The binder covers a patch on a Streptomyces MBL fold metallo-hydrolase where helices meet loops and short stretches of strand. The surface mixes alanines, glycines and a few larger nonpolar side chains with arginines and acidic residues.

Target sequence: MSAHWEGRAQEPVRETGRGDPWETVAPGVVRRRLPRWDATVGAVRGDAGVLVVDTGSSLREGAAVRGGVRGLFGRAVTHIALTHPHFDHVLGTAAFAGVQVYGAVGMAELLDRSRDALRADAVAHGLPRDQAVEAADILVRPHHPVCGEVTLALGAAPGGERREVVLANVGPGHTGHDLAVLVPGEPDVVFCGDLVEESGEPQAGPDAHPARWPGALDRLLALGGEDAVYVPGHGALVDAAFVRRQREALRERFADRAE

The starting design is an 86-residue minibinder that meets this patch with its second and third helices: DLIRRIQRFINDDDKDDDDWFDILLEYLEVMDDLDASDSDEDDESREEYSERLRRLFRELLHKFQRRQRRRLRADEFRRLRRRRRR

Predicted starting complex, target first:
Amino acid sequence: MSAHWEGRAQEPVRETGRGDPWETVAPGVVRRRLPRWDATVGAVRGDAGVLVVDTGSSLREGAAVRGGVRGLFGRAVTHIALTHPHFDHVLGTAAFAGVQVYGAVGMAELLDRSRDALRADAVAHGLPRDQAVEAADILVRPHHPVCGEVTLALGAAPGGERREVVLANVGPGHTGHDLAVLVPGEPDVVFCGDLVEESGEPQAGPDAHPARWPGALDRLLALGGEDAVYVPGHGALVDAAFVRRQREALRERFADRAE
Amino acid sequence: DLIRRIQRFINDDDKDDDDWFDILLEYLEVMDDLDASDSDEDDESREEYSERLRRLFRELLHKFQRRQRRRLRADEFRRLRRRRRR
Repeated sequence: MSAHWEGRAQEPVRETGRGDPWETVAPGVVRRRLPRWDATVGAVRGDAGVLVVDTGSSLREGAAVRGGVRGLFGRAVTHIALTHPHFDHVLGTAAFAGVQVYGAVGMAELLDRSRDALRADAVAHGLPRDQAVEAADILVRPHHPVCGEVTLALGAAPGGERREVVLANVGPGHTGHDLAVLVPGEPDVVFCGDLVEESGEPQAGPDAHPARWPGALDRLLALGGEDAVYVPGHGALVDAAFVRRQREALRERFADRAE
Repeated sequence: DLIRRIQRFINDDDKDDDDWFDILLEYLEVMDDLDASDSDEDDESREEYSERLRRLFRELLHKFQRRQRRRLRADEFRRLRRRRRR
């Protein structure tokens, strides 16, 4: 459960009314912090495909993300990567019907049997009930399970180099189904999902694997390396040093459960 | 007229993802307008219209998703056959 809501209900006002809500992370790589729950979505431009990372918390948010990316890049979204199966990252996915959707192996089956729980969690966090029912009822399941790594060839990046994006199953950790996205470039960019949290303490909900979470961060660090920009599921961009500090904090917090 | 547009889309296998997205945007706009209406007048009639519209939109999306899944399974089957030739 992505429950990083504390104190955020009123803050989205600062972002509204501004021109471009997208932050450039690297050439052809952008991210947006969505209002309400501060969930991050990403977008990656290639001349043969466009990848979106996570879809927001509702059909309305998904539609806004889809339209925004199309406007920003002048190209249709072709691929979606879902970092993990929590309401604020997946409930906008139906807005992209017809797009190829990737998720960690087992996520599709989980989403099939968890629609009621996902809806209930969204409502508990303040999503209007009719919007939560709507989004959960038509929830798009990943078409492509990722067990280890998959490379997506999106053609050329804006600078002409090959745009090859790596989707990596790095979990379990924050959930049983954590997928990271590496965008090689200058700099390399890693979309972390909620394995990494900058705006507050990482939240270990009922589906978390606390004893395995530090190992997931090891795999995340191996994927991105020392010089990458790491994009958390919530909060500001961070570096490898931040990710290591959070890994150590999680190791300490969960140490008495190692037995 | 949105209901009629959705019904035509449901019956037309040639409609693509851009056509669907146009419908989605209009649907969301209409639903927002219905939510913003004066709730003291014709609440039952407005609620009935909203429910019918939601039902039709869900039907449209489920049909479109089933079509997409069939295409992806067919593509995967062809890839597996190509791999076995080696």

All structures and binding effects here come from computation, not measurement. Each design is compared with the parent sequence, meaning the best one so far.

The first design is W20F+R58H. The binder's Trp20, in helix 2, rests on target Ala95 and Ala97, while its Arg58, in helix 3, forms a salt bridge with target Asp137 and touches Ile138. Predicted binding is improved, and both mutations are carried forward. Phe20 keeps the Ala97 contact, and His58 lies against Glu134 and Ile138, hydrogen bonding to the former. Compact rings may suit this surface, though either mutation could be responsible.

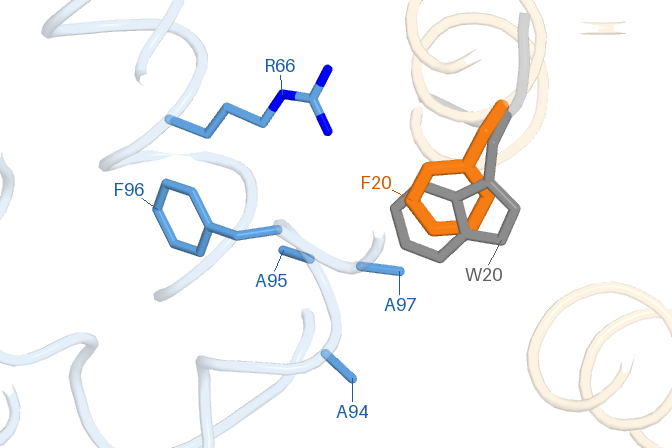
W20F near target Ala95 and Ala97, with the old side chain gray, the new one orange and target residues blue. These views use one predicted model apiece and draw its polar contacts as dashes; the description keeps to bonds found in a majority of the models.

F64L+Q68H changes two helix 3 residues: Phe64, which lies on target Ala97 and Gly98, and Gln68, which touches Gly98. Predicted binding is essentially unchanged, so the parent sequence stays. Leu64 retains only Ala97, while His68 adds target His143, suggesting that position 64 can do without an aromatic ring.

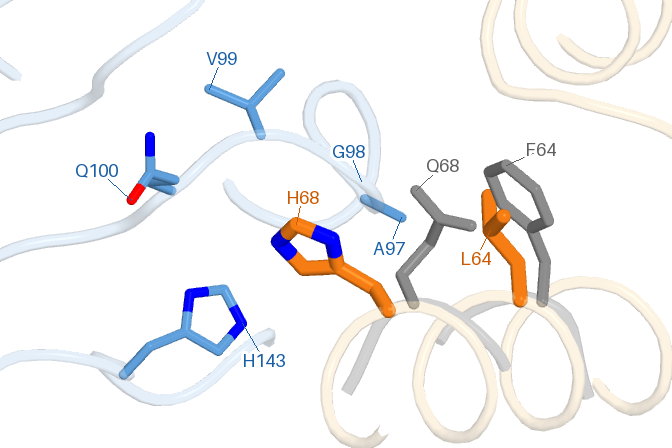
F64L+Q68H beside target Ala97, Gly98 and His143.

In D17S+L61A, the outgoing Asp17 of helix 2 pairs with target Arg66 and touches Gly98, and Leu61 of helix 3 contacts target Ala94, Ala97 and Ile138. This design comes out ahead in the prediction and becomes the parent sequence. Ser17 hydrogen bonds to Arg66 and the Ala97 backbone, while Ala61 touches only Ile138. The binder's Asp18 and Asp22 also gain salt bridges to target Arg66 and Arg70, respectively. Smaller side chains may let the helices settle better, but their contributions cannot be separated.

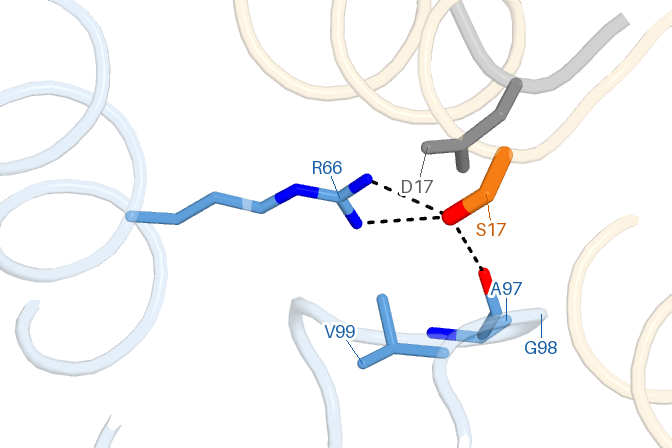
D17S with target Arg66, Ala97 and Gly98.

R69E+R81G alters helix 3, where Arg69 sits against the like-charged target Arg141 and Arg81 has no lasting target contact. Predicted affinity hardly moves, and neither mutation is kept. Glu69 forms a salt bridge with Arg141, and Gly81 makes no stable contact. Water may screen the new charge pair enough that it adds little.

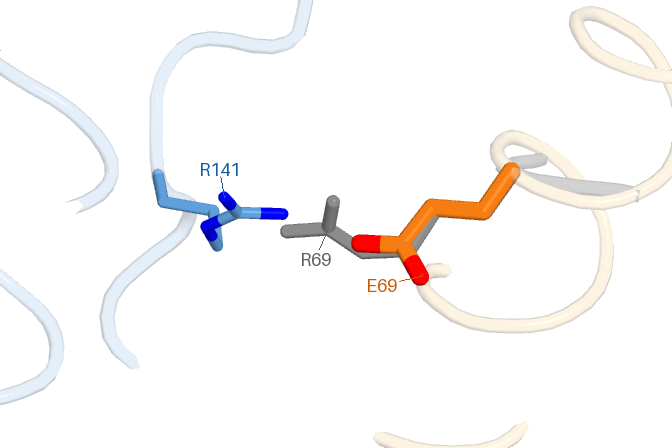
R69E next to target Arg141.

A61L+H62Y replaces Ala61, which touches target Ile138, and His62, which lies on Ile138 and hydrogen bonds to the side chain and backbone of target Asp137. The prediction is about level, leaving the parent sequence in place. Leu61 still touches Ile138, while Tyr62 has no persistent partner. Apparently the His62 bonds are dispensable, unless leucine offsets their loss.

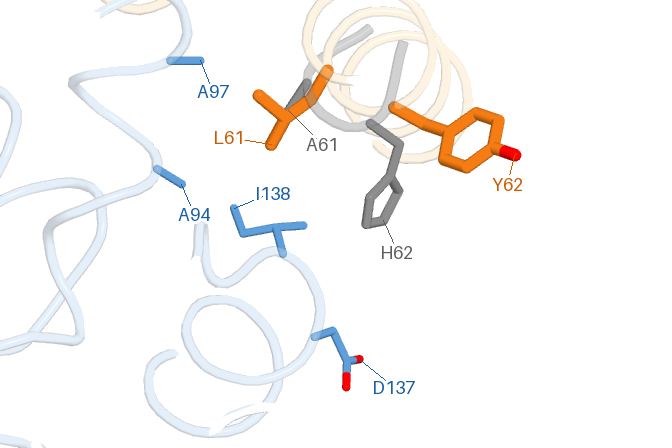
A61L+H62Y near target Asp137 and Ile138.

Next is Q68L+L72M, in helix 3. Both original residues contact target His143, and Gln68 also touches Gly98. Predicted binding stays much the same, and the pair is dropped. Leu68 adds target Val99 and Gln100, and Met72 adds His144, so broader contact at this end is evidently no guarantee of a gain.

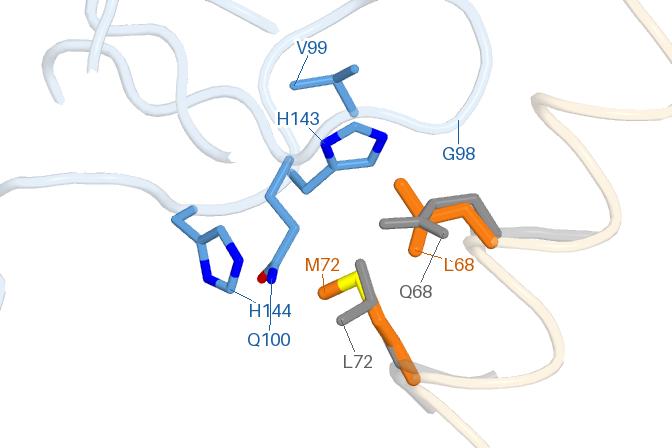
Q68L+L72M along target Gly98, Val99, Gln100, His143 and His144.

L25M+F57Y involves Leu25 in helix 2, which only grazes target Arg70, and Phe57 in helix 3, which leans on target Ile138. There is no real change in predicted affinity, and the parent sequence stands. Met25 just brushes target Ala63, and Tyr57 preserves the Ile138 contact, probably because it offers the same ring.

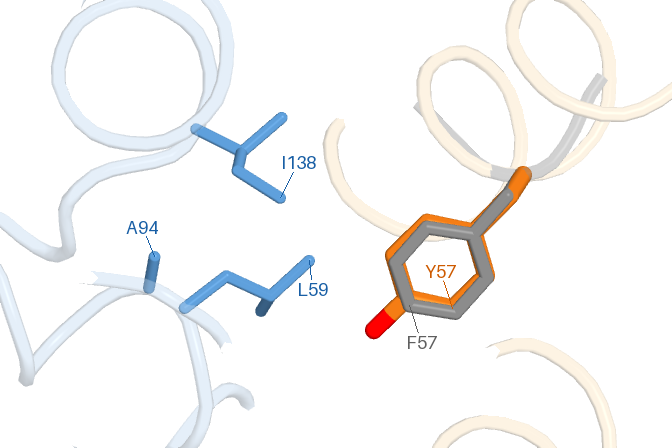
F57Y among target Leu59, Ala94 and Ile138.

H58R+Q68N restores the binder's original arginine. His58 contacts target Glu134, Asp137 and Ile138, now hydrogen bonding to Asp137, and Gln68 touches target Gly98 and His143. The design roughly ties in the prediction and is set aside. Arg58 makes a salt bridge with Asp137 and keeps Ile138, while the shorter Asn68 loses His143. Either histidine or arginine seems able to serve this acidic spot.

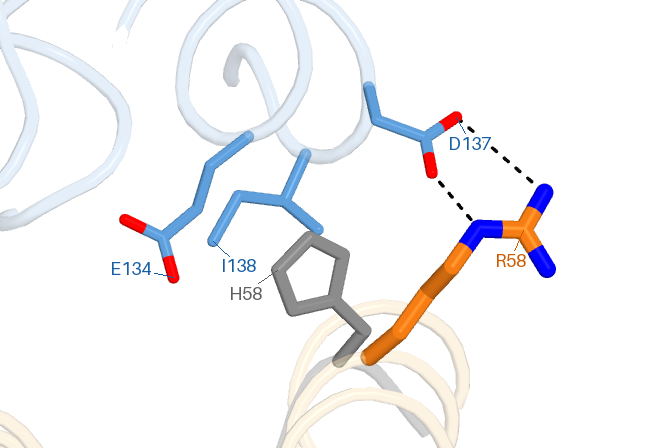
H58R facing target Glu134, Asp137 and Ile138.

D22Q+H62R swaps out Asp22, a salt bridge partner of target Arg70, and His62, which bonds to target Asp137 and touches Ile138. Predicted binding is again comparable, so the parent sequence remains. Gln22 has no regular contact, but the binder's Asp18 takes up Arg70, and Arg62 pairs with Asp137. These replacement bridges may cover the losses.

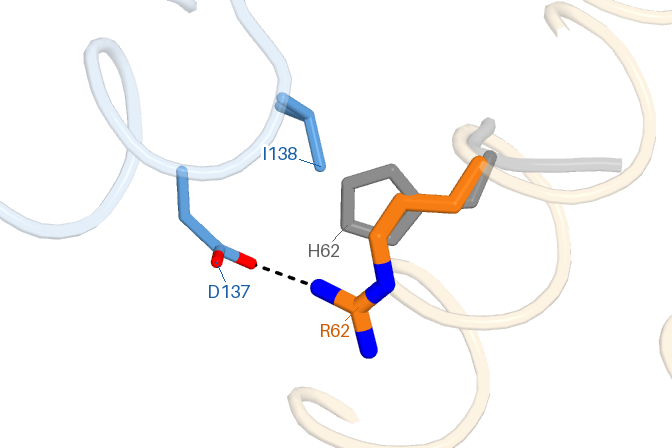
H62R beside target Asp137 and Ile138.

With H58V+Q65Y, the residues replaced are His58, bonded to target Asp137, and Gln65 in helix 3, which hydrogen bonds to the target's Ile138 backbone and touches Val140. Predicted affinity decreases, and the design is discarded. Val58 touches only Ile138, and Tyr65 lies on target Val140 and Arg141. Both positions lose their hydrogen bonds, a plausible cost that cannot be assigned to just one.

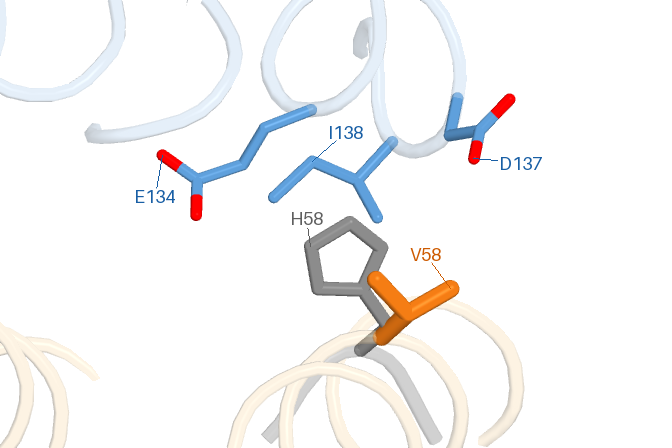
H58V with target Glu134, Asp137 and Ile138.

L28V+R69E shortens Leu28 in helix 2, which contacts target Leu59 and Arg60, and reverses the charge of Arg69, next to target Arg141. Predicted binding is about unchanged, and neither is retained. Val28 keeps only Arg60, and Glu69 finds no steady partner this time. A smaller nonpolar residue appears acceptable at position 28.

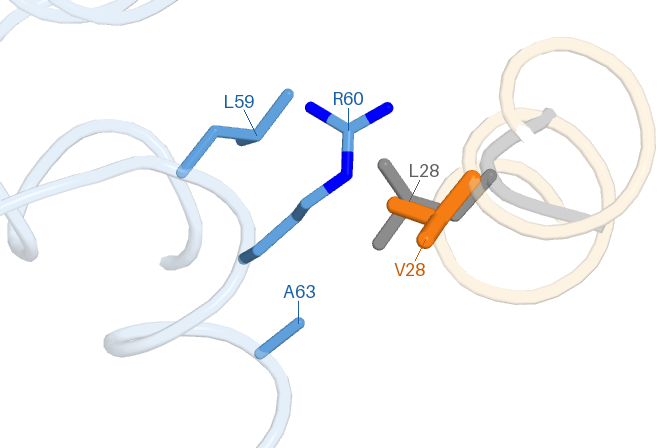
L28V near target Leu59 and Arg60.

L28E+H62R revisits Leu28, on target Leu59 and Arg60, and His62, on target Asp137 and Ile138. The pair is predicted to destabilize the complex greatly and is rejected. Arg62 again bridges to Asp137, while Glu28 touches Arg60 but loses Leu59 and comes close to the negative target Glu134. Since H62R was tolerated alongside D22Q, and Val28 also lost Leu59, the new negative charge is the likelier cause.

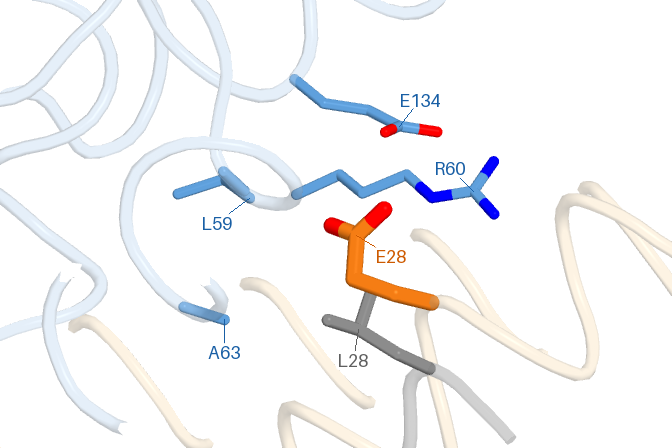
L28E among target Leu59, Arg60 and Glu134.

In A61W+Q68R, Ala61 starts out against target Ile138, and Gln68 against target Gly98 and His143. Predicted binding is weaker, so the parent sequence is kept. Trp61 hydrogen bonds to the target's Ala94 backbone and touches Ala97, Ile138, Leu139 and Val140, while Arg68 retains only Gly98. Despite those extra contacts, the bulky ring may wedge the helices out of position, as the binder's Leu24 loses target Ala63. The added charge could also contribute.

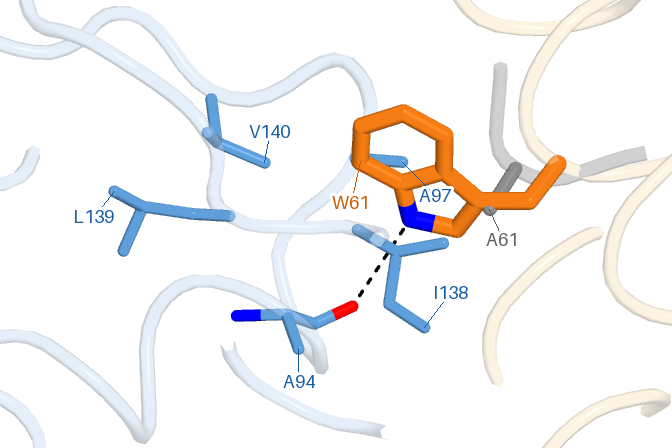
A61W amid target Ala94, Ala97, Ile138, Leu139 and Val140.

L24R+A61S replaces Leu24 in helix 2, nestled among target Leu59, Ala63 and Ala95, and Ala61, on target Ile138. It comes out far behind in the prediction and goes no further. The binder cannot be placed reliably, so there are no new contacts to interpret. Forcing a charge into a nonpolar site is the likely problem, though the polar serine may add to it.

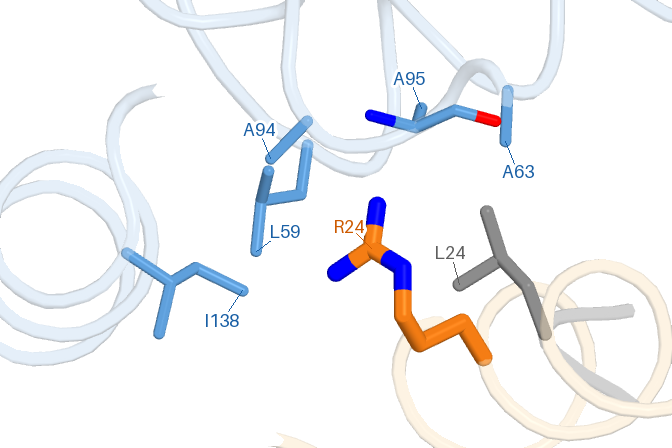
L24R with target Leu59, Ala63 and Ala95.

F64V+Q65E changes Phe64, on target Ala97, and Gln65, which bonds to the target's Ile138 backbone and touches Val140. Predicted affinity increases, and both mutations are adopted. Val64 keeps Ala97, while Glu65 touches Ala97 and Val140 and hydrogen bonds to target His143 and the Gly98 backbone. The binder's Arg69 also gains a bond to the target's Arg141 backbone. This polar network may explain the gain, perhaps helped by the smaller valine.

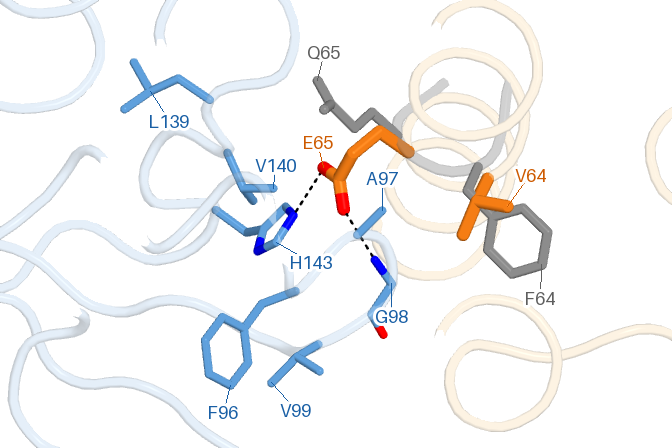
F64V+Q65E near target Ala97, Gly98, Val140 and His143.

The best design overall combines D17S+W20F+R58H+L61A+F64V+Q65E, and its predicted binding is far stronger than at the start: DLIRRIQRFINDDDKDSDDFFDILLEYLEVMDDLDASDSDEDDESREEYSERLRRLFHELAHKVERRQRRRLRADEFRRLRRRRRR

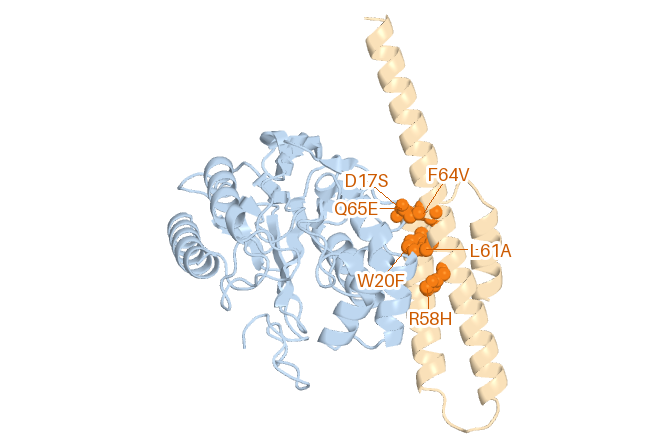
The final complex, with the target pale blue, the binder pale orange and side chains that differ from the start as orange spheres.

Since mutations came in pairs, the lessons for single positions are inferences. The predictions favor a nonpolar center, with binder Leu24 on target Leu59, Ala63 and Ala95, Phe21 across the target's Ala63 to Arg70 stretch, Phe20 and a modest nonpolar residue at 64 on target Ala97, and an aromatic at 57 plus alanine or leucine at 61 on target Ile138.

Around that center, they favor polar partners: binder Ser17 for target Arg66 and the Ala97 backbone, histidine or arginine at 58 for Asp137, and Glu65 for Gly98 and His143. Binder Asp18, Asp22 and Asp32 pair with target Arg66, Arg70 and Arg60, respectively, while binder positions 62, 68, 69 and 72 appear forgiving. The mutations to avoid, going by the predictions, are arginine at 24, an acid at 28, tryptophan at 61, and swaps that remove the hydrogen bonds at both 58 and 65.